The target was an RNA polymerase sigma factor from Paenibacillus, possibly a single domain of it: MCCEEQWMLRCRSGDKDAFYKLVEPYLDRVYSTSTAILRSTHLAEDAVQNAMIEAYQAIMNGKEIRNFGSWFKKVAAMRAMDLARKRSRLSKRTADFGEWEPVDHQRQPVDTMLENEEKSLLFAQVMSLPIRYRSVILLYYYQEMSLDEISEVLGVKKGTVKSRLHTARSKLLKLQQSNHSKRVIFHV

The starting design was a 64-residue minibinder: DDDDDDEEKMMALMDLYLRAVFALIRKGDKMSDEEKQEILKEIKELRKELIEAGEKYDEKVLNV

This is the structural model for those sequences.
């Protein structure tokens, strides 16, 4: 019996700490992924909160979950996509300021700055993509989901996931090339 | 080879670049200094190859 299976059994027996131990390893990444998809820390908190409630209820109702980590990541991503779609409908009906501030990244020592510059550049480029493209990049590369899992999360065919990944990669390549050209011009 | 091979090479390079950068994002705090320097060197080399491959591809398309 795996460690996660033991935590689920203890949770059903009334051990509330067992639920927290079960979800804790995944929280930072699902928060970061949800924040990047939604461009909103408030909505990301709501998405993860909804996912935690759903997970707790599923466990307490006796749902059999063979791979909790994979399942929970999918649930969190689906709740993030639900909120994204809801916001899109509201944004069309109201003058919502959809210009979200990026996640605040504090600067680090010099060696860490170089590392953060590489991460910050790509992450900013991913964040600039339309949601249908940044979602597949984040789910595939950051959450390490399979194409089948992403298909389930987004509610689209696997072929659409592949096509979106291809298009997203192409857009990121062009952004890399554009950023290089700007650097050359400005630093001459 | 030619047009389709170049595009496939660019997409493969882009895939490797994304994998390397997201590996750094996921695990950078847990990497040794040596592992960080190796992956940062790989990221820089992949970005250079991406830019060079993209310029070659655009040049061929424009010359047609």
């Amino acid at each position: 019996m795996c460690c996660e299976e033991q935590w689920m059994l203890r949770c059903r027996s009334g051990d509330k700490d067992a639920f927290y131990k079960l979800v804790e390893p995944y929280l930072d990444r699902v928060y970061s992924t949800s924040t990047a998809i939604l461009r909103s820390t408030h909505l990301a908190e709501d998405a993860v909160q909804n996912a935690m409630i759903e997970a707790y209820q599923a466990i307490m109702n006796g749902k059999e979950i063979r791979n909790f980590g994979s399942w929970f990541k999918k649930v969190a991503a689906m709740r993030a996509m639900d909120l994204a779609r809801k916001r899109s409908r509201l944004s069309k009906r109201t003058a919502d300021f959809g210009e979200w501030e990026p996640v605040d990244h504090q600067r680090q020592p010099v060696d860490t700055m170089l590392e953060n510059e590489e991460k910050s550049l790509l992450f900013a480029q991913v964040m600039s993509l339309p949601i249908r493209y940044r979602s597949v990049i984040l789910l595939y590369y950051y959450q390490e989901m399979s194409l089948d899992e992403i298909s389930e999360v987004l509610g689209v065919k696997k072929g659409t996931v592949k096509s979106r990944l291809h298009t997203a990669r192409s857009k990121l390549l062009k952004l890399q090339q554009s950023n290089h050209s700007k650097r050359v011009i400005f630093h001459v | 080879d030619d047009d389709d091979d170049d595009e496939e090479k660019m997409m493969a390079l882009m895939d490797l670049y994304l994998r390397a950068v997201f590996a750094l994002i996921r695990k950078g705090d847990k990497m040794s200094d040596e592992e960080k320097q190796e992956i940062l060197k790989e990221i820089k080399e992949l970005r250079k190859e991406l830019i060079e491959a993209g310029e070659k591809y655009d040049e061929k398309v424009l010359n047609v």

The site was largely helical. Its nonpolar surface included the target's Leu122, Ile137, Leu138, Tyr141, Tyr142, Leu172 and Leu173, with charged residues such as Arg29, Glu118, Glu144 and Arg169 nearby. The binder lay across it with its first helix, assisted by its second. Below, residues numbered above 64 are the target's, and the rest are the binder's unless stated otherwise. All structures and binding changes were computed, and none was measured in a laboratory.

The first candidate, containing Glu7Asp, Leu18Ile and Arg19Ala, was predicted to bind about as tightly as the starting design, which remained the baseline. Ile18 kept leucine's contacts with Leu122, Tyr141 and Leu172 and added Ile137. Ala19 gave up a hydrogen bond to Tyr140, apparently at little net cost.

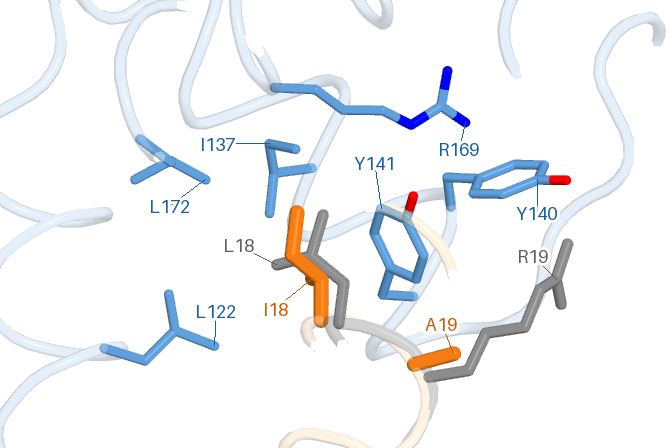
Leu18Ile and Arg19Ala near the target's Leu122, Tyr140 and Tyr141, with old side chains gray, new ones orange and target residues blue. Each close-up shows one of several predicted models, with close polar atoms joined by dashes; the discussion ignores those that don't recur across predictions.

I'd call Leu18Ser, Leu24Thr, Arg26Gln and Glu55Ser together a predicted loser for binding. The small, polar Ser18 no longer reached Leu122 or Leu172, Thr24 only grazed Lys119, and neutral Gln26 could not keep the salt bridge to Glu144. Any of these losses may have mattered.

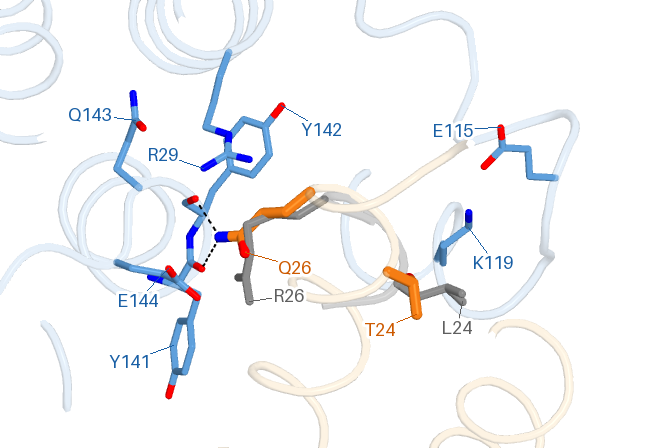
Arg26Gln and Leu24Thr near the target's Arg29, Lys119 and Glu144.

According to the prediction, the variant with Tyr17Asn, Arg19Asp, Leu24Asn and Arg47Lys bound far worse than the baseline. Asn17 lost tyrosine's hydrogen bond to Gln176 and most of its contact with Leu122, while Asn24 left Lys119. The binder shifted, and Lys47 ended up near the target's Lys16 and Tyr20, without the former salt bridge to Glu118.

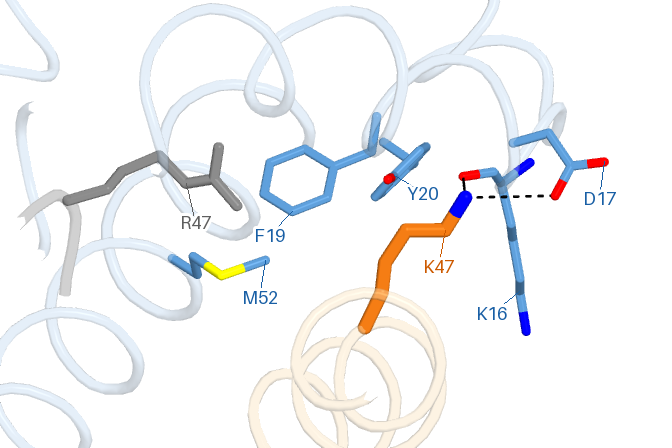
Arg47Lys near the target's Lys16 and Tyr20, with the old binder superimposed on the new pose.

Given Leu18Trp, Ile25Thr, Leu50Phe and Asp58Asn, modelled binding dropped sharply. Trp18 added contacts with Arg169 and Gln176, but Met11 lost His166 and Ser170, and Met14 lost Leu172. The bulky indole may have crowded its neighbors on the first helix away from the target.

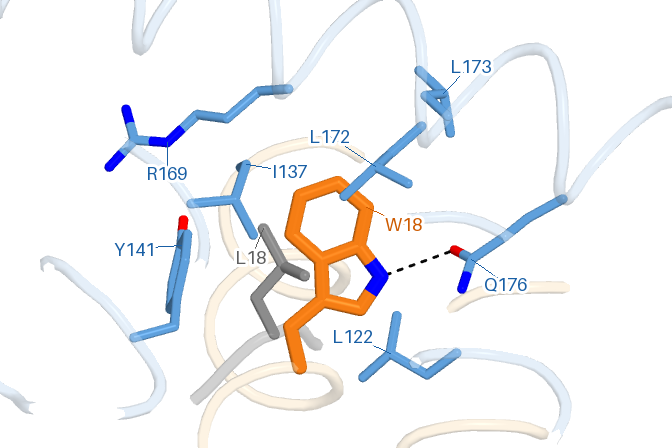
Leu18Trp among the target's Leu122, Tyr141, Arg169, Leu172 and Gln176.

The sequence containing Glu7Asp, Leu18Met, Arg26His and Ile51Phe was predicted to bind much more loosely. Met18 preserved leucine's contacts, so the cause probably lay elsewhere. The shorter His26 touched only the target's Arg29, losing Tyr141, Tyr142 and Glu144, and Phe51 lost His180.

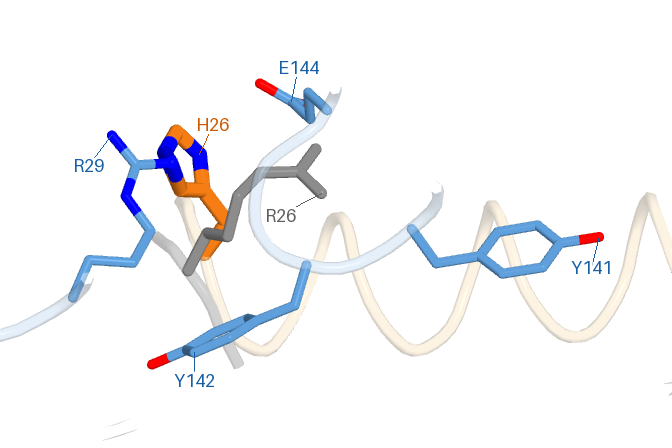
Arg26His beside the target's Arg29, Tyr141, Tyr142 and Glu144.

I'd call the set Met10Ser, Tyr17Ala, Phe22Met and Leu50Glu a heavy loser for predicted binding. Ala17 scarcely reached Leu122, Met22 exchanged Ile137 and Leu138 for Phe123 and Val126, and the charged Glu50 left Leu173. Removing two aromatic rings may have helped to unseat the binder, which changed position.

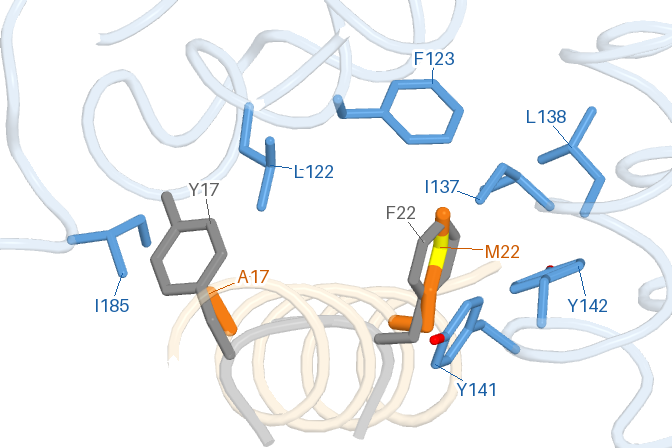
Phe22Met and Tyr17Ala near the target's Leu122, Phe123, Ile137 and Leu138.

In the prediction, the variant with Met14Phe, Arg19Met, Phe22Tyr and Asp58Ser bound far worse than the baseline. Phe14 kept methionine's partners and added Gln176, while Tyr22 traded Leu138 for Leu122 and Tyr17 lost Leu122. A hydroxyl may have suited this nonpolar patch poorly, but the contacts did not explain so large a fall.

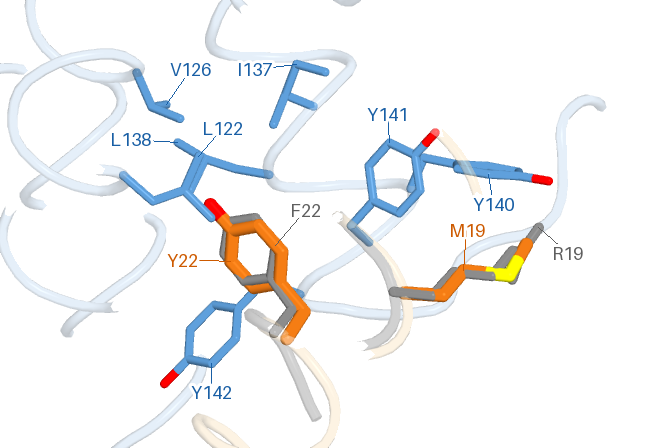
Phe22Tyr and Arg19Met near the target's Leu122, Leu138, Tyr140 and Tyr141.

With Met11Gln, Leu40Ile and Leu50Ala, predicted binding rose, and this candidate became the baseline. Where methionine had only packed, the Gln11 amide formed hydrogen bonds to Arg169, Ser170 and the His166 backbone, although Asp15 lost its salt bridge to Arg169. On the second helix, Ala50 largely withdrew from Leu173 and Ile51 gained Gln176 and Gln177, perhaps because the smaller neighbor let it settle closer. Ile40 made no lasting contact.

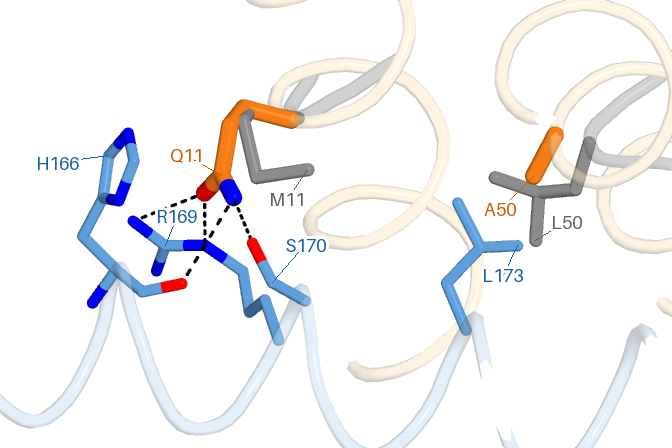
Met11Gln and Leu50Ala near the target's His166, Arg169, Ser170 and Leu173.

The sequence containing Arg26His, Arg47Ile and Glu55Leu was expected to bind much more loosely than this new baseline. His26 stayed against Tyr142 and Glu144 but formed no salt bridge, and Ile47 lost both Glu118 and Gln176. Two ion pairs thus disappeared together, as did the hydrogen bond from Tyr17 to Gln176.

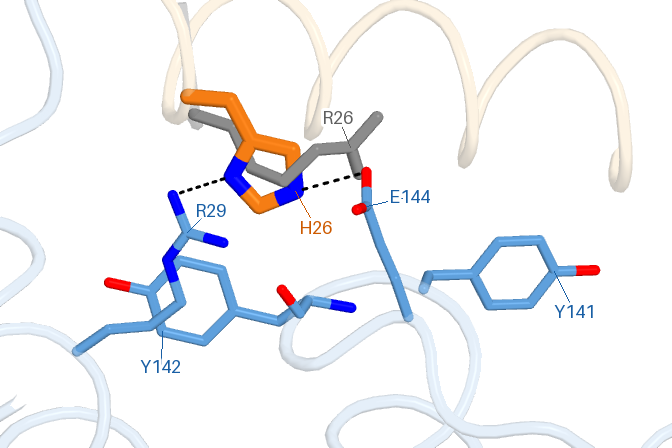
Arg26His near the target's Arg29, Tyr142 and Glu144.

I'd call Ile25Asp, Arg26Asp, Ile51Leu and Glu55Asp a losing combination for modelled binding. Asp25 and Asp26 formed salt bridges with the target's Lys119 and Arg29, but both lost Tyr142, and Asp26 placed a negative charge near Glu144. Phe22 also lost Ile137 and Leu138. The new ion pairs apparently could not repay the lost packing, even with Leu51 reaching Leu173 and Asp55 bonding to Gln177.

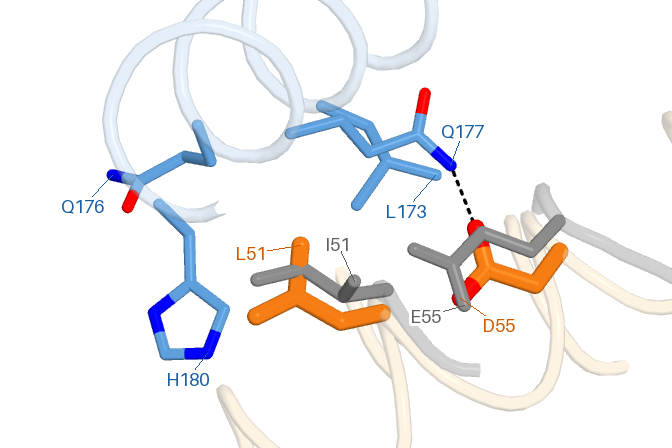
Ile51Leu and Glu55Asp beside the target's Leu173, Gln176, Gln177 and His180.

According to the prediction, the variant with Met10Tyr, Gln11Ile, Ile25Leu and Asp58Ile bound worse than the baseline. Tyr10 gained a hydrogen bond to Ser170, but nonpolar Ile11 could make none of glutamine's. Leu25 lost Tyr142, and Ile58 gave up a salt bridge to Lys174.

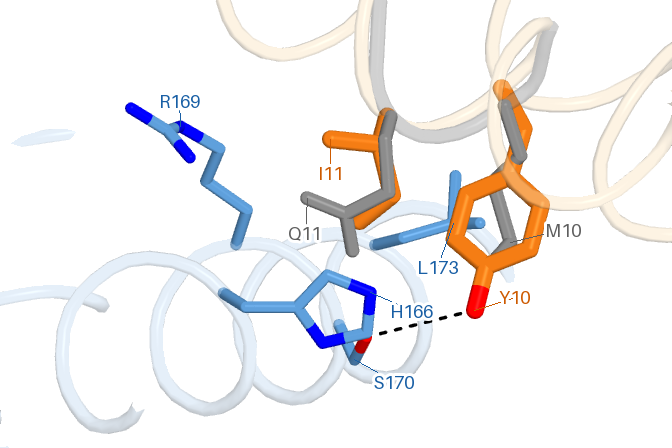
Gln11Ile and Met10Tyr near the target's His166, Arg169 and Ser170.

Given Met10Tyr, Tyr17Phe, Lys30Asn and Arg47Ala, computed binding stayed about level, and the baseline was kept. Phe17 still packed against Leu122 and Gln176, suggesting that the ring mattered more than its hydroxyl. Ala47 lost the attraction to Glu118 but also removed a positive charge near Arg183. That relief, or Tyr10's hydrogen bond to Ser170, may have offset the losses.

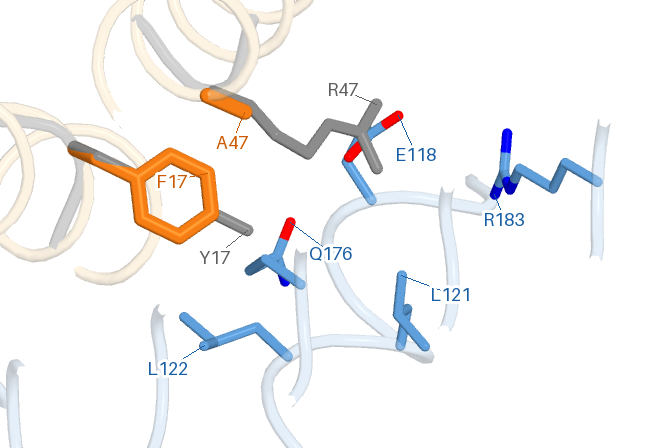
Tyr17Phe and Arg47Ala near the target's Glu118, Leu122, Gln176 and Arg183.

The sequence containing Gln11Met, Leu18Ile, Glu55Asn and Lys60Leu was predicted to bind more tightly and became the baseline. Met11 surrendered glutamine's hydrogen bonds, but the salt bridge from Asp15 to Arg169 returned. Ile18 held Leu122, Tyr141 and Leu172, while Leu60 had no stable contact. Asn55 and the Gly54 backbone now hydrogen-bonded to Gln177, and Arg47 to Asn179, so a better-anchored second helix was a plausible source of the gain.

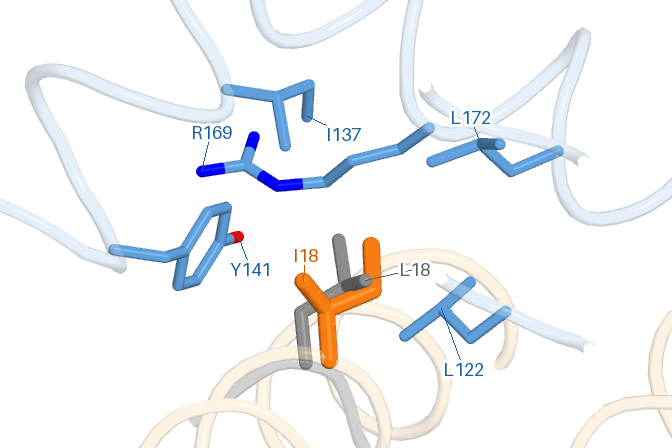
Leu18Ile among the target's Leu122, Tyr141 and Leu172.

I'd call Glu7Lys, Met11Thr, Tyr17Phe and Leu24Lys together a large predicted loss for binding. Lys7 lost glutamate's hydrogen bond to His166, and Thr11 also left that residue. The binder shifted, with Phe17 and Lys24 meeting the target's C-terminal Val188. Because Phe17 had been tolerated earlier, the other substitutions were the likelier causes, including a positive Lys24 where leucine had packed against Lys119.

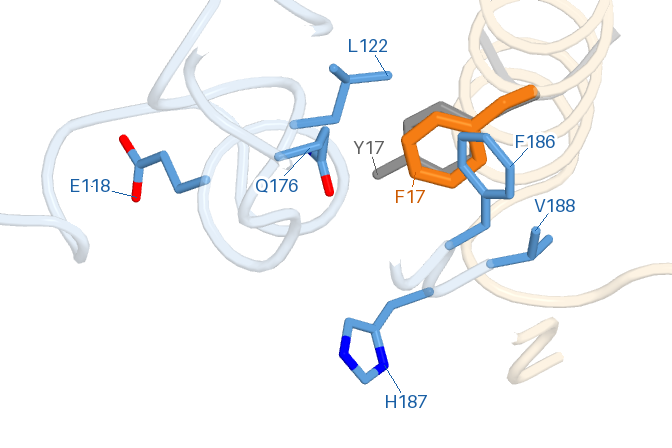
Tyr17Phe near the target's Leu122, Gln176, Phe186 and Val188.

In the prediction, the variant with Glu7Asp, Met11Gln and Arg19Ala bound about as well as the baseline, which was retained. Asp7 kept the hydrogen bond to His166, Gln11 restored its polar network, and Ala19 again lost Tyr140. Additional hydrogen bonds at position 11 thus did not guarantee a net gain.

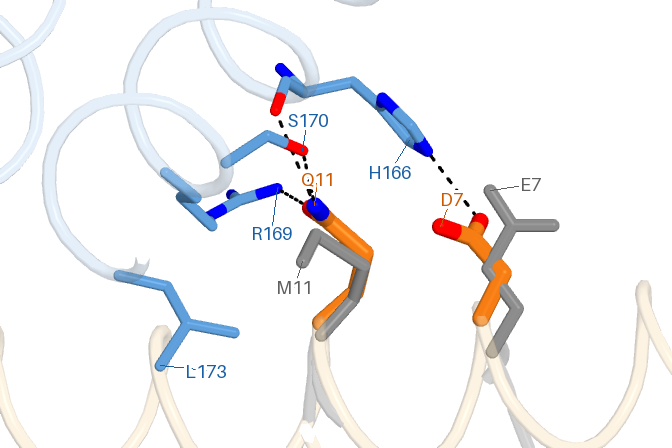
Met11Gln and Glu7Asp near the target's His166, Arg169 and Ser170.

The best design was the thirteenth candidate, which carried Leu18Ile, Leu40Ile, Leu50Ala, Glu55Asn and Lys60Leu relative to the start. It was predicted to bind better than the starting design, through a confidently modelled interface.

Its sequence was: DDDDDDEEKMMALMDLYIRAVFALIRKGDKMSDEEKQEIIKEIKELRKEAIEAGNKYDELVLNV

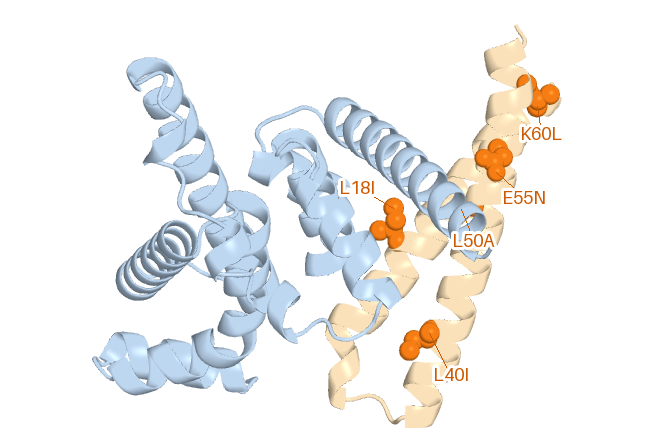
The final complex, with the target pale blue, the binder pale orange and side chains that differ from the start shown as orange spheres.

Because substitutions always came in groups, preferences at single positions remained inferences. The predictions favored a nonpolar face on the binder's first helix: Met14 against Leu172 and Leu173, an aromatic ring at 17 and leucine or isoleucine at 18 against Leu122, Phe22 against Ile137 and Leu138, and Leu24 and Ile25 against Lys119. Around this core they favored an acid at 7, methionine or glutamine at 11, Asp15 near Arg169, and Arg26 reaching Glu144. On the second helix, the best design paired a small Ala50 and a branched Ile51 with Asn55 and Asp58 facing Gln177 and Lys174. Arg19 and Arg47 could each give way to alanine in some combinations. The changes to avoid, since every candidate carrying them had weaker predicted binding, were replacing Phe22 or Arg26, removing the ring at 17, enlarging 14 or 18 to an aromatic residue, and placing polar side chains at 18, 24 or 25.